A tryptophan on a helix of the target, a transcriptional regulator from Cupriavidus, is the landmark of this binding site. Around it lie a stretch rich in lysine and arginine and a loop carrying a histidine and more arginines. The binder is an antibody Fv.

Target sequence: MMQFMDKFRTYLKSIKPAGVAELAEKVGTSPGQLWQIAGGHRLCREKLAIEIEKATNRAVCVEDLRPDVDWSYLRGSESCD

Starting Fv: VH: QVQLQQSGADLVRPGASVKLSCTASGFTIEEDSIHWVKQRPEQGLEWIGRIIPETGETKYAPKFQDKATLTADTSSNTAYLQLSSLTSEDTAVYYCGRGYFIDSWGQGTTLTVSS VL: DIVMTQSQKLMSTSVGDRVSITCKASQIVDDDVAWYQQKPGQSPKPLIYLADTRFTGVPDRFTGSGSGTDFTLTINNVQSDDLADYFCLQFLQMPRTFGAGTKLELK

In silico complex, binder last:
Amino acid sequence: MMQFMDKFRTYLKSIKPAGVAELAEKVGTSPGQLWQIAGGHRLCREKLAIEIEKATNRAVCVEDLRPDVDWSYLRGSESCD
Amino acid sequence: QVQLQQSGADLVRPGASVKLSCTASGFTIEEDSIHWVKQRPEQGLEWIGRIIPETGETKYAPKFQDKATLTADTSSNTAYLQLSSLTSEDTAVYYCGRGYFIDSWGQGTTLTVSS
Amino acid sequence: DIVMTQSQKLMSTSVGDRVSITCKASQIVDDDVAWYQQKPGQSPKPLIYLADTRFTGVPDRFTGSGSGTDFTLTINNVQSDDLADYFCLQFLQMPRTFGAGTKLELK
């Protein structure tokens, strides 16, 4: 739903421009990619979604970036050893 | 530094097709989007569409849906705009631009369609 | 399509003045507006994105404001180098649409 991308878009607007550059560096991408993801024009890959959740101290969660992925299964599952 | 280098001016006949190029330096086009914009003195700036080079996904303005084809070659760091069935209405300057906010523009390619 | 209307086609000013260029959207576009400067024979140059945020390297005398439908680009202490055409762009909805432009010239 569009409401999940609204949280990320709102977050980026709250930290722009310096905070967006800092987040991009921290998670290994560019400010341009972050804005494309927030605008719904680029899919946020699962690895990047995890890095964003970590870097933002859960101000933005993987569920906000990829609501189509079954994150609840992973959050509730044990280590696979 | 970010730069977009576009192909040179072109003079073409009505009914032909043309493929304009836009080569990036200072960034990798896989990391961003490439937009294309048409400019005519009396019509101003018109957004043609954009491509996401990493996936090949495109979006077009409805006016250009049957006129323009956007492609990208990530190995050469180059985006392309193909225009088909050319008419005098296609005479314009064409720009490529980088990113969601179009924060860097190529120098433009002048296309002249003349009978 | 969302129409971006720049009602001022031509504005005359003097060096040192404060100038405000307006842009009105036919529908709400939130703050998804950018401003570009274009000089004769040159490509557009980025000034403002998200209505009020300067692109890197843009002088402080350029400021953007507005939200919803009414947007303003303000140039404080106009310099001769600022004489150009100015265009707004909305990017909330496809297709993205530009205003027709406002030309800034010396009195």
């Amino acid at each position: 739903m569009m409401q999940f991308m609204d949280k990320f878009r709102t977050y980026l607007k709250s930290i722009k421009p310096a905070g967006v550059a800092e987040l991009a560096e921290k998670v290994g991408t560019s400010p341009g990619q972050l804005w494309q993801i927030a605008g719904g024009h680029r899919l946020c890959r699962e690895k990047l979604a995890i890095e964003i959740e970590k870097a933002t101290n859960r101000a933005v969660c993987v569920e906000d970036l990829r609501p189509d992925v079954d994150w609840s299964y992973l959050r509730g599952s044990e280590s696979c050893d | 530094q970010v730069q977009l280098q576009q192909s040179g001016a072109d003079l073409v006949r009505p009914g032909a097709s043309v493929k304009l190029s836009c080569t990036a330096s200072g960034f990798t086009i896989e990391e961003d989007s490439i937009h294309w914009v048409k400019q005519r003195p009396e019509q101003g700036l018109e957004w043609i569409g954009r491509i996401i080079p990493e996936t090949g996904e495109t979006k077009y303005a409805p006016k250009f849906q049957d006129k323009a084809t956007l492609t990208a070659d990530t190995s050469s760091n180059t985006a392309y705009l193909q225009l088909s069935s050319l008419t005098s209405e296609d005479t314009a300057v064409y720009y490529c631009g980088r990113g969601y906010f179009i924060d860097s523009w190529g120098q433009g390619t002048t296309l002249t369609v003349s009978s | 399509d969302i129409v971006m209307t720049q009602s001022q086609k031509l504005m005359s000013t003097s060096v040192g003045d404060r100038v405000s260029i307006t842009c009105k959207a036919s529908q709400i576009v939130d703050d998804d507006v950018a401003w570009y400067q274009q000089k004769p024979g040159q490509s557009p140059k980025p000034l403002i994105y998200l209505a009020d945020t300067r692109f890197t390297g843009v002088p402080d005398r350029f400021t953007g404001s507005g939200s919803g439908t009414d947007f303003t680009l303000t140039i404080n202490n106009v310099q001769s180098d600022d004489l150009a055409d100015y265009f707004c762009l909305q990017f909330l909805q496809m297709p993205r649409t530009f205003g027709a432009g406002t030309k800034l010239e010396l009195k």

Every structure and binding outcome here is predicted, and none is measured. Numbering runs sequentially along each chain and follows no antibody scheme. Binder residues are marked VH or VL, and unmarked residues belong to the target. Each mutant is built on, and compared with, the best design so far, called the template.

## Mutant 1: VH E54D

For the VH E54D variant, the predicted strength of binding grows. In CDR-H2, VH Glu54 forms a salt bridge with target Arg42. Aspartate keeps that bridge and also packs against the arginine, so the shorter acid may fit more snugly in this setting. The mutant becomes the template.

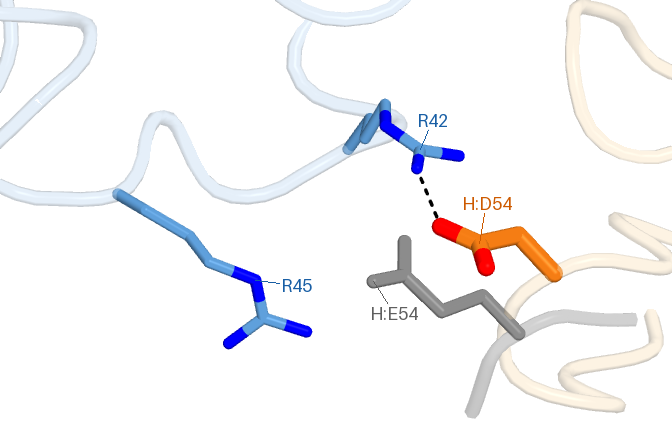
VH E54D beside target Arg42 and Arg45, with the old side chain in gray, the new one in orange and target residues in blue. These views use one predicted model apiece and draw its polar contacts as dashes; the description keeps to bonds found in a majority of the models.

## Mutant 2: VH R50K+F101Y, VL T53P

VH R50K+F101Y and VL T53P, when placed in the template, shift predicted binding unfavorably. VH Lys50 keeps the hydrogen bond to His41, and VH Tyr101 touches Pro17 as well as Trp35. VL Pro53 still rests on Lys16 but loses the hydrogen bond to it. New contacts form elsewhere, yet VH Tyr100 leaves Gly39 and His41, and VL Leu50 leaves Trp35. No single mutation can be blamed, and none is kept.

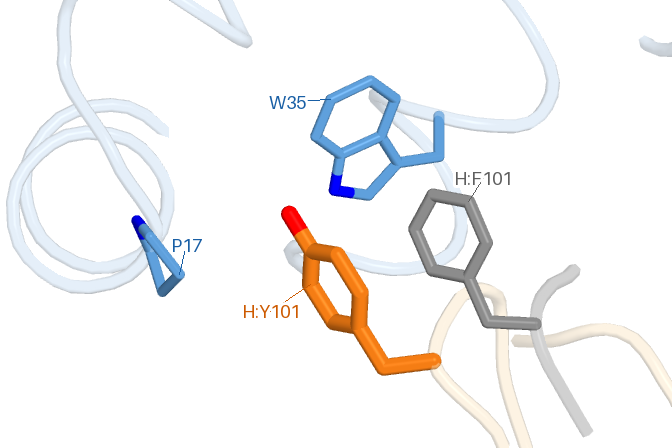
VH F101Y with target Pro17 and Trp35.

## Mutant 3: VH Y100K

When VH Y100K is introduced into the template, predicted binding declines sharply. VH Tyr100, in CDR-H3, lies against Trp35, Gly39 and His41. The mutant cannot be placed reliably on the target, so its contacts are unknown. A flexible cation is plausibly a poor substitute for a ring on this already basic surface.

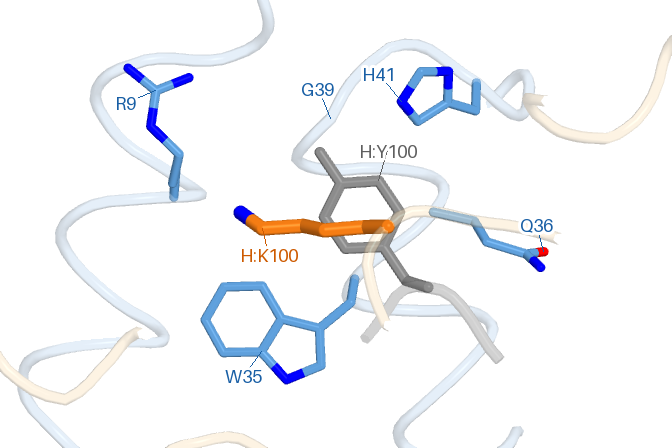
VH Y100K with target Arg9, Trp35, Gln36, Gly39 and His41.

## Mutant 4: VH E30R+Y100F, VL D31N

For the variant with VH E30R+Y100F and VL D31N, the computed strength of binding shrinks greatly. In the template, VH Glu30 makes a backbone hydrogen bond to Gln33, and VL Asp31 pairs with Arg9 and Lys13. The mutations remove both acids, add a positive charge and strip the hydroxyl from VH Tyr100. Poorer charge matching is a possible cause, but there is no dependable model of the complex to check.

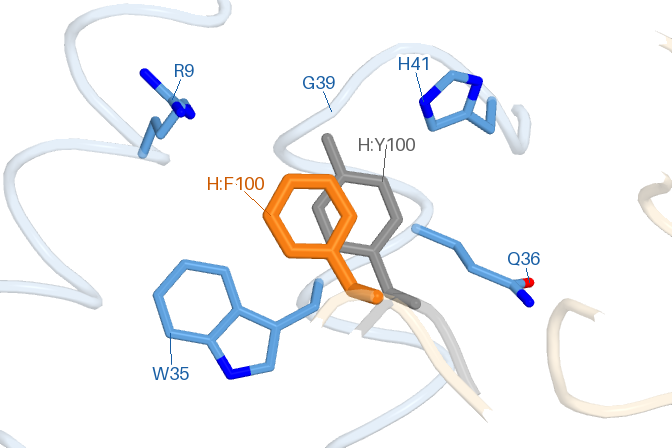
VH Y100F with target Arg9, Trp35, Gln36, Gly39 and His41.

## Mutant 5: VL L50W

VL L50W, when placed in the template, shifts modelled binding far for the worse. VL Leu50, in CDR-L2, nestles against Lys13, Lys16 and Trp35. An indole may be too bulky for that space, though the mutant's binding mode is too uncertain to show it.

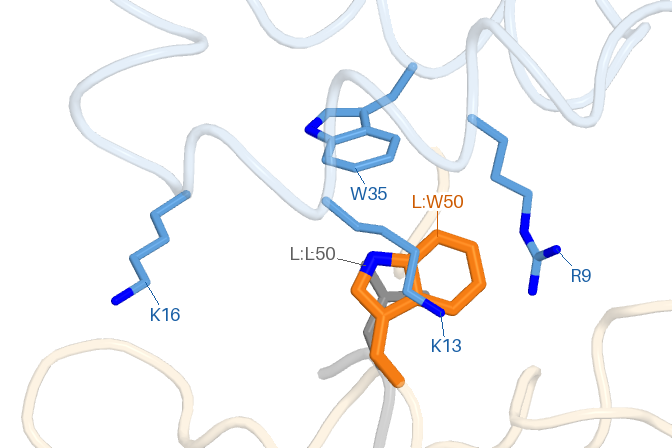
VL L50W with target Arg9, Lys13, Lys16 and Trp35.

## Mutant 6: VH R50Y+D54E, VL T53W

When VH R50Y+D54E and VL T53W are introduced, predicted binding improves. VH Tyr50 packs against His41 where arginine offers a hydrogen bond. VH Glu54, which reverses the first mutation, bridges to both Arg42 and Arg45. VL Thr53 contacts only Lys16, whereas tryptophan spreads over Lys13, Lys16, Pro17 and Trp35. The broader packing probably helps, although this mutant cannot divide the credit. All three mutations enter the template.

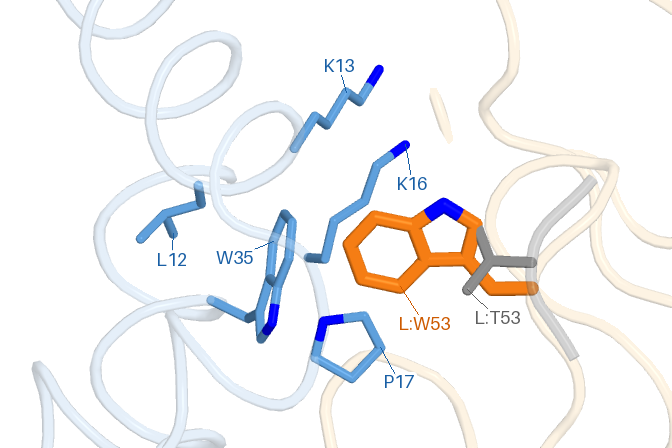
VL T53W with target Leu12, Lys13, Lys16, Pro17 and Trp35.

## Mutant 7: VH Y100V, VL D30Y+R96Q

For the variant with VH Y100V and VL D30Y+R96Q, the expected strength of binding shrinks. VH Val100 only grazes Trp35 and His41, where tyrosine packs. VL Tyr30 trades a salt bridge with Arg9 for contact with Phe4, and VL Gln96 gives up a faint touch on His41. VL Asp32 also loses its bridge to Lys13. Lost packing and lost charge pairing may both contribute.

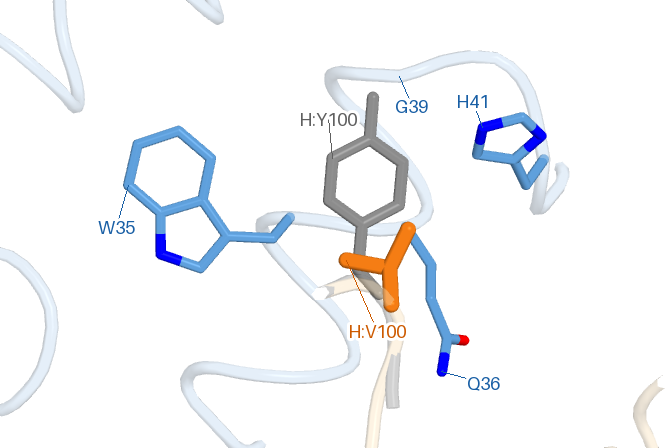
VH Y100V with target Trp35, Gln36, Gly39 and His41.

## Mutant 8: VH F101P

VH F101P, when placed in the template, moves predicted binding in the unfavorable direction. VH Phe101 leans on Trp35, while proline makes no lasting contact. It may also reshape CDR-H3, since neighboring VH Tyr100 comes away from Gly39.

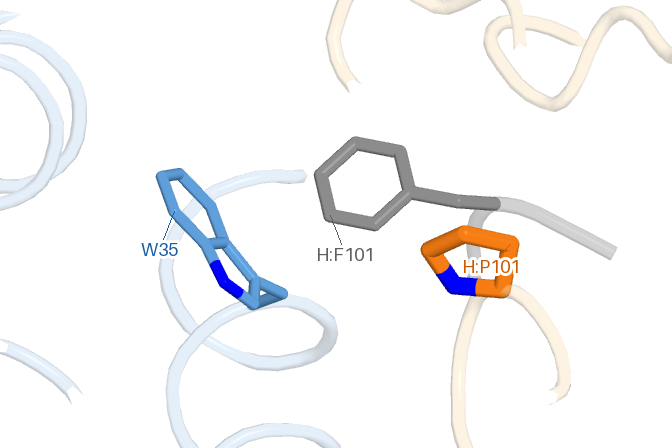
VH F101P with target Trp35.

## Mutant 9: VH D32E

When VH D32E is introduced, computed binding holds about steady. VH Asp32, in CDR-H1, hydrogen-bonds to Gln36, and the longer glutamate merely brushes Gly32 and Gln36. That hydrogen bond therefore seems to be worth little. The template keeps its aspartate.

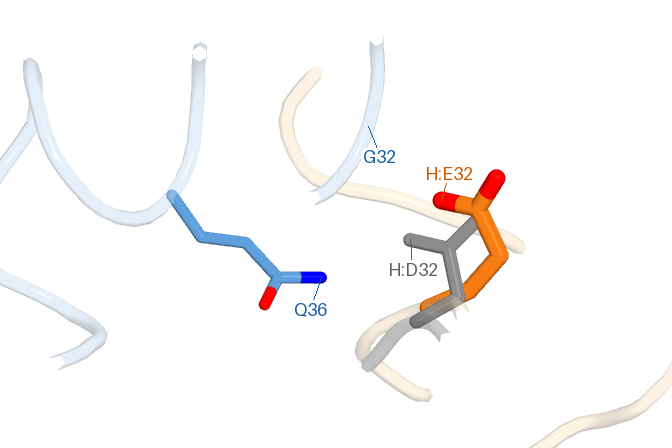
VH D32E with target Gly32 and Gln36.

## Mutant 10: VL W53F

For the VL W53F variant, the predicted strength of binding drops. Phenylalanine still covers Lys16 and Pro17 but no longer reaches Lys13 or Trp35. As the only mutation, it suggests that the full breadth of the indole matters here, and the tryptophan stays.

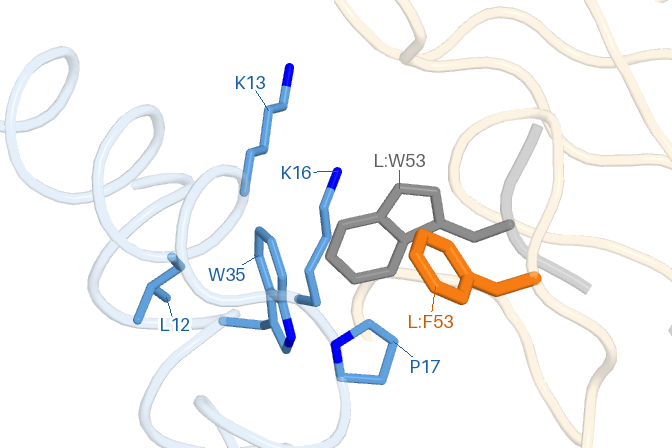
VL W53F with target Leu12, Lys13, Lys16, Pro17 and Trp35.

## Mutant 11: VH S33H, VL D31R+L92P

VH S33H and VL D31R+L92P, when placed in the template, set predicted binding back severely. Beforehand, VH Ser33 scarcely meets Gln36, VL Leu92 has no stable contact, and VL Asp31 forms salt bridges with Arg9 and Lys13. An arginine facing those cations is the obvious suspect. However, no trustworthy complex emerges, and the other mutations could disturb their loops.

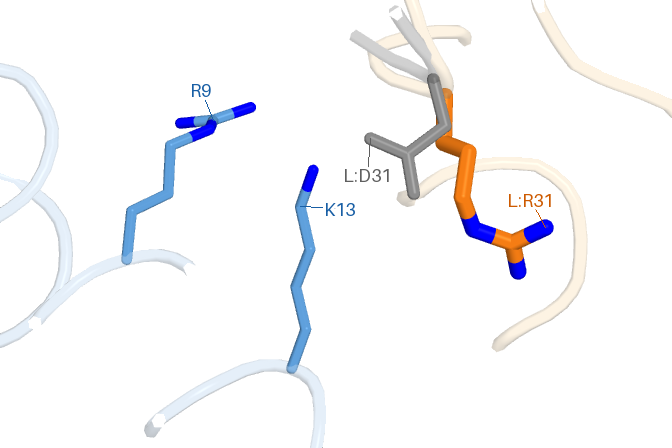
VL D31R with target Arg9 and Lys13.

## Mutant 12: VH Y100L

When VH Y100L is introduced, modelled binding declines. Leucine preserves the tyrosine's contact with Trp35 but loses Gly39 and His41, and gains in CDR-H1 and CDR-H2 do not make up the difference. Hydrophobicity alone appears insufficient at this position.

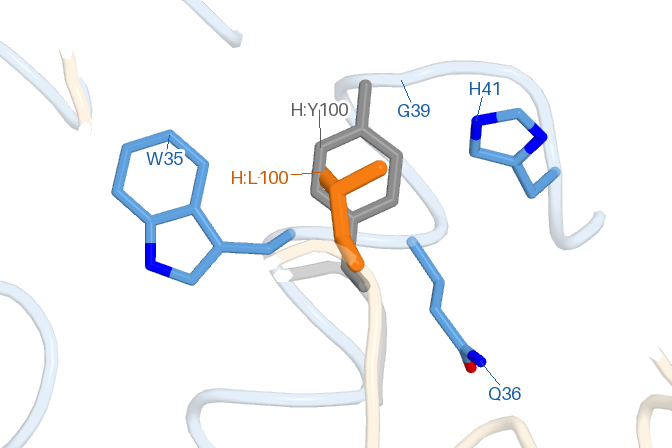
VH Y100L with target Trp35, Gln36, Gly39 and His41.

## Mutant 13: VH D32Y

For the VH D32Y variant, the predicted strength of binding grows greatly. The hydrogen bond to Gln36 gives way to packing against Gly32 and Gln36. Glycine has no side chain, so it probably leaves a shallow patch on the helix where a ring can lie.

The interface also rearranges. VH Glu31 gains a backbone hydrogen bond to Gln33, and VH Ser33 packs against His41 and hydrogen-bonds to it. Meanwhile VH Tyr100 parts from Trp35, VL Asp30 from Arg9 and VL Met94 from His41. This mutant becomes the template.

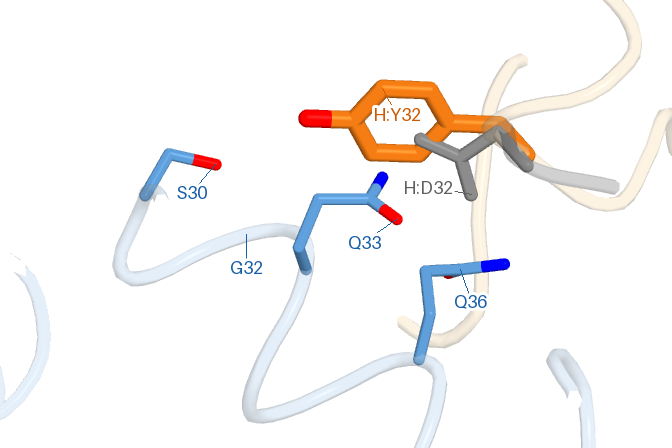
VH D32Y with target Ser30, Gly32, Gln33 and Gln36, the old binder laid onto the new pose.

## Mutant 14: VH Y32N+E54Q+Y100L

VH Y32N+E54Q+Y100L, when placed in the template, shifts expected binding very unfavorably. VH Asn32 hydrogen-bonds to Gln33 but gives up the ring's packing. Neutral VH Gln54 turns to Leu43, forfeiting the bridges to Arg42 and Arg45, although VH Glu31 picks up Arg42. VH Leu100 holds Gly39 and His41 this time but lacks the tyrosine's hydrogen bond to Arg9. Each loss could play a part.

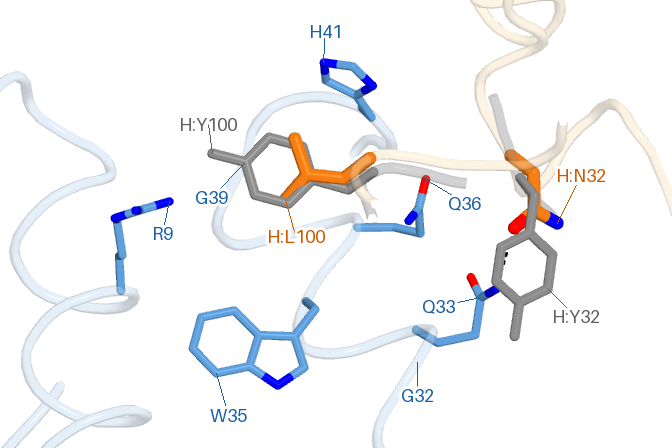
VH Y32N+Y100L with target Arg9, Gly32, Gln33, Trp35, Gln36, Gly39 and His41.

## Mutant 15: VH S33E

When VH S33E is introduced, predicted binding declines. Glutamate keeps the serine's contacts with His41 and adds a hydrogen bond to Gln36. However, VH Tyr32 lifts off Gly32 and Gln36, and VH Glu31 loses Gln33. The added bond seems to cost its neighbors more than it supplies, and the serine stays.

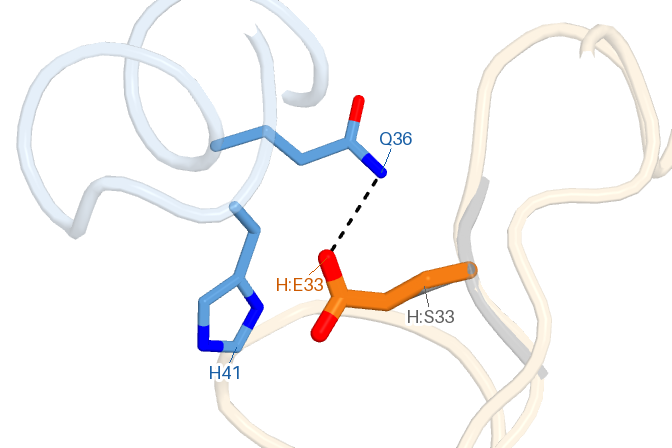
VH S33E with target Gln36 and His41, the old binder laid onto the new pose.

## The resulting design

The best design overall is mutant 13, predicted to bind far better than the starting Fv. It differs from the start by VH D32Y+R50Y and VL T53W.

Final Fv: VH: QVQLQQSGADLVRPGASVKLSCTASGFTIEEYSIHWVKQRPEQGLEWIGYIIPETGETKYAPKFQDKATLTADTSSNTAYLQLSSLTSEDTAVYYCGRGYFIDSWGQGTTLTVSS VL: DIVMTQSQKLMSTSVGDRVSITCKASQIVDDDVAWYQQKPGQSPKPLIYLADWRFTGVPDRFTGSGSGTDFTLTINNVQSDDLADYFCLQFLQMPRTFGAGTKLELK

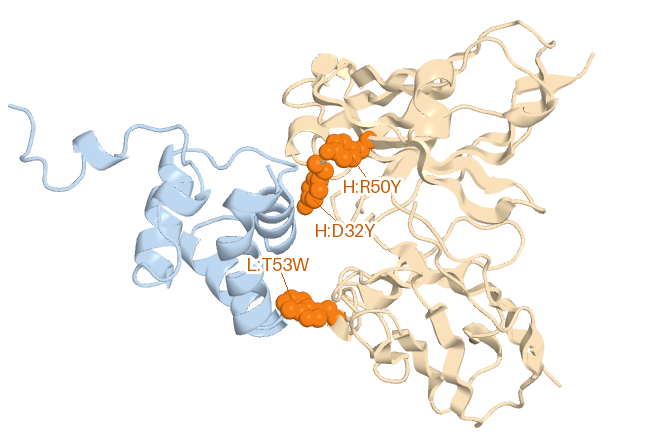
The whole final complex, with the target in pale blue, the binder in pale orange and the side chains that differ from the start as orange spheres.

## What the target wants

The predictions favor aromatic packing combined with acids that meet the target's basic residues. Single mutations support tyrosine at VH 32 over Gly32 and Gln36, tyrosine at VH 100 against Gly39 and His41, phenylalanine at VH 101 on Trp35, and tryptophan at VL 53 across Lys13, Lys16, Pro17, Val20 and Trp35. VH Tyr50 also lies on His41, though its own effect is not isolated.

An acid suits VH 54, facing Arg42. Aspartate does better in the starting background, while glutamate also reaches Arg45 in the final one. VL Asp31 and VL Asp32 match the Arg9 and Lys13 patch, a preference inferred only from contacts and combined mutations.

The predictions disfavor lysine or leucine at VH 100, proline at VH 101, a smaller ring at VL 53, and combinations that remove the salt-bridging acids. Nor is larger always better: they prefer leucine to tryptophan at VL 50, and serine to glutamate at VH 33.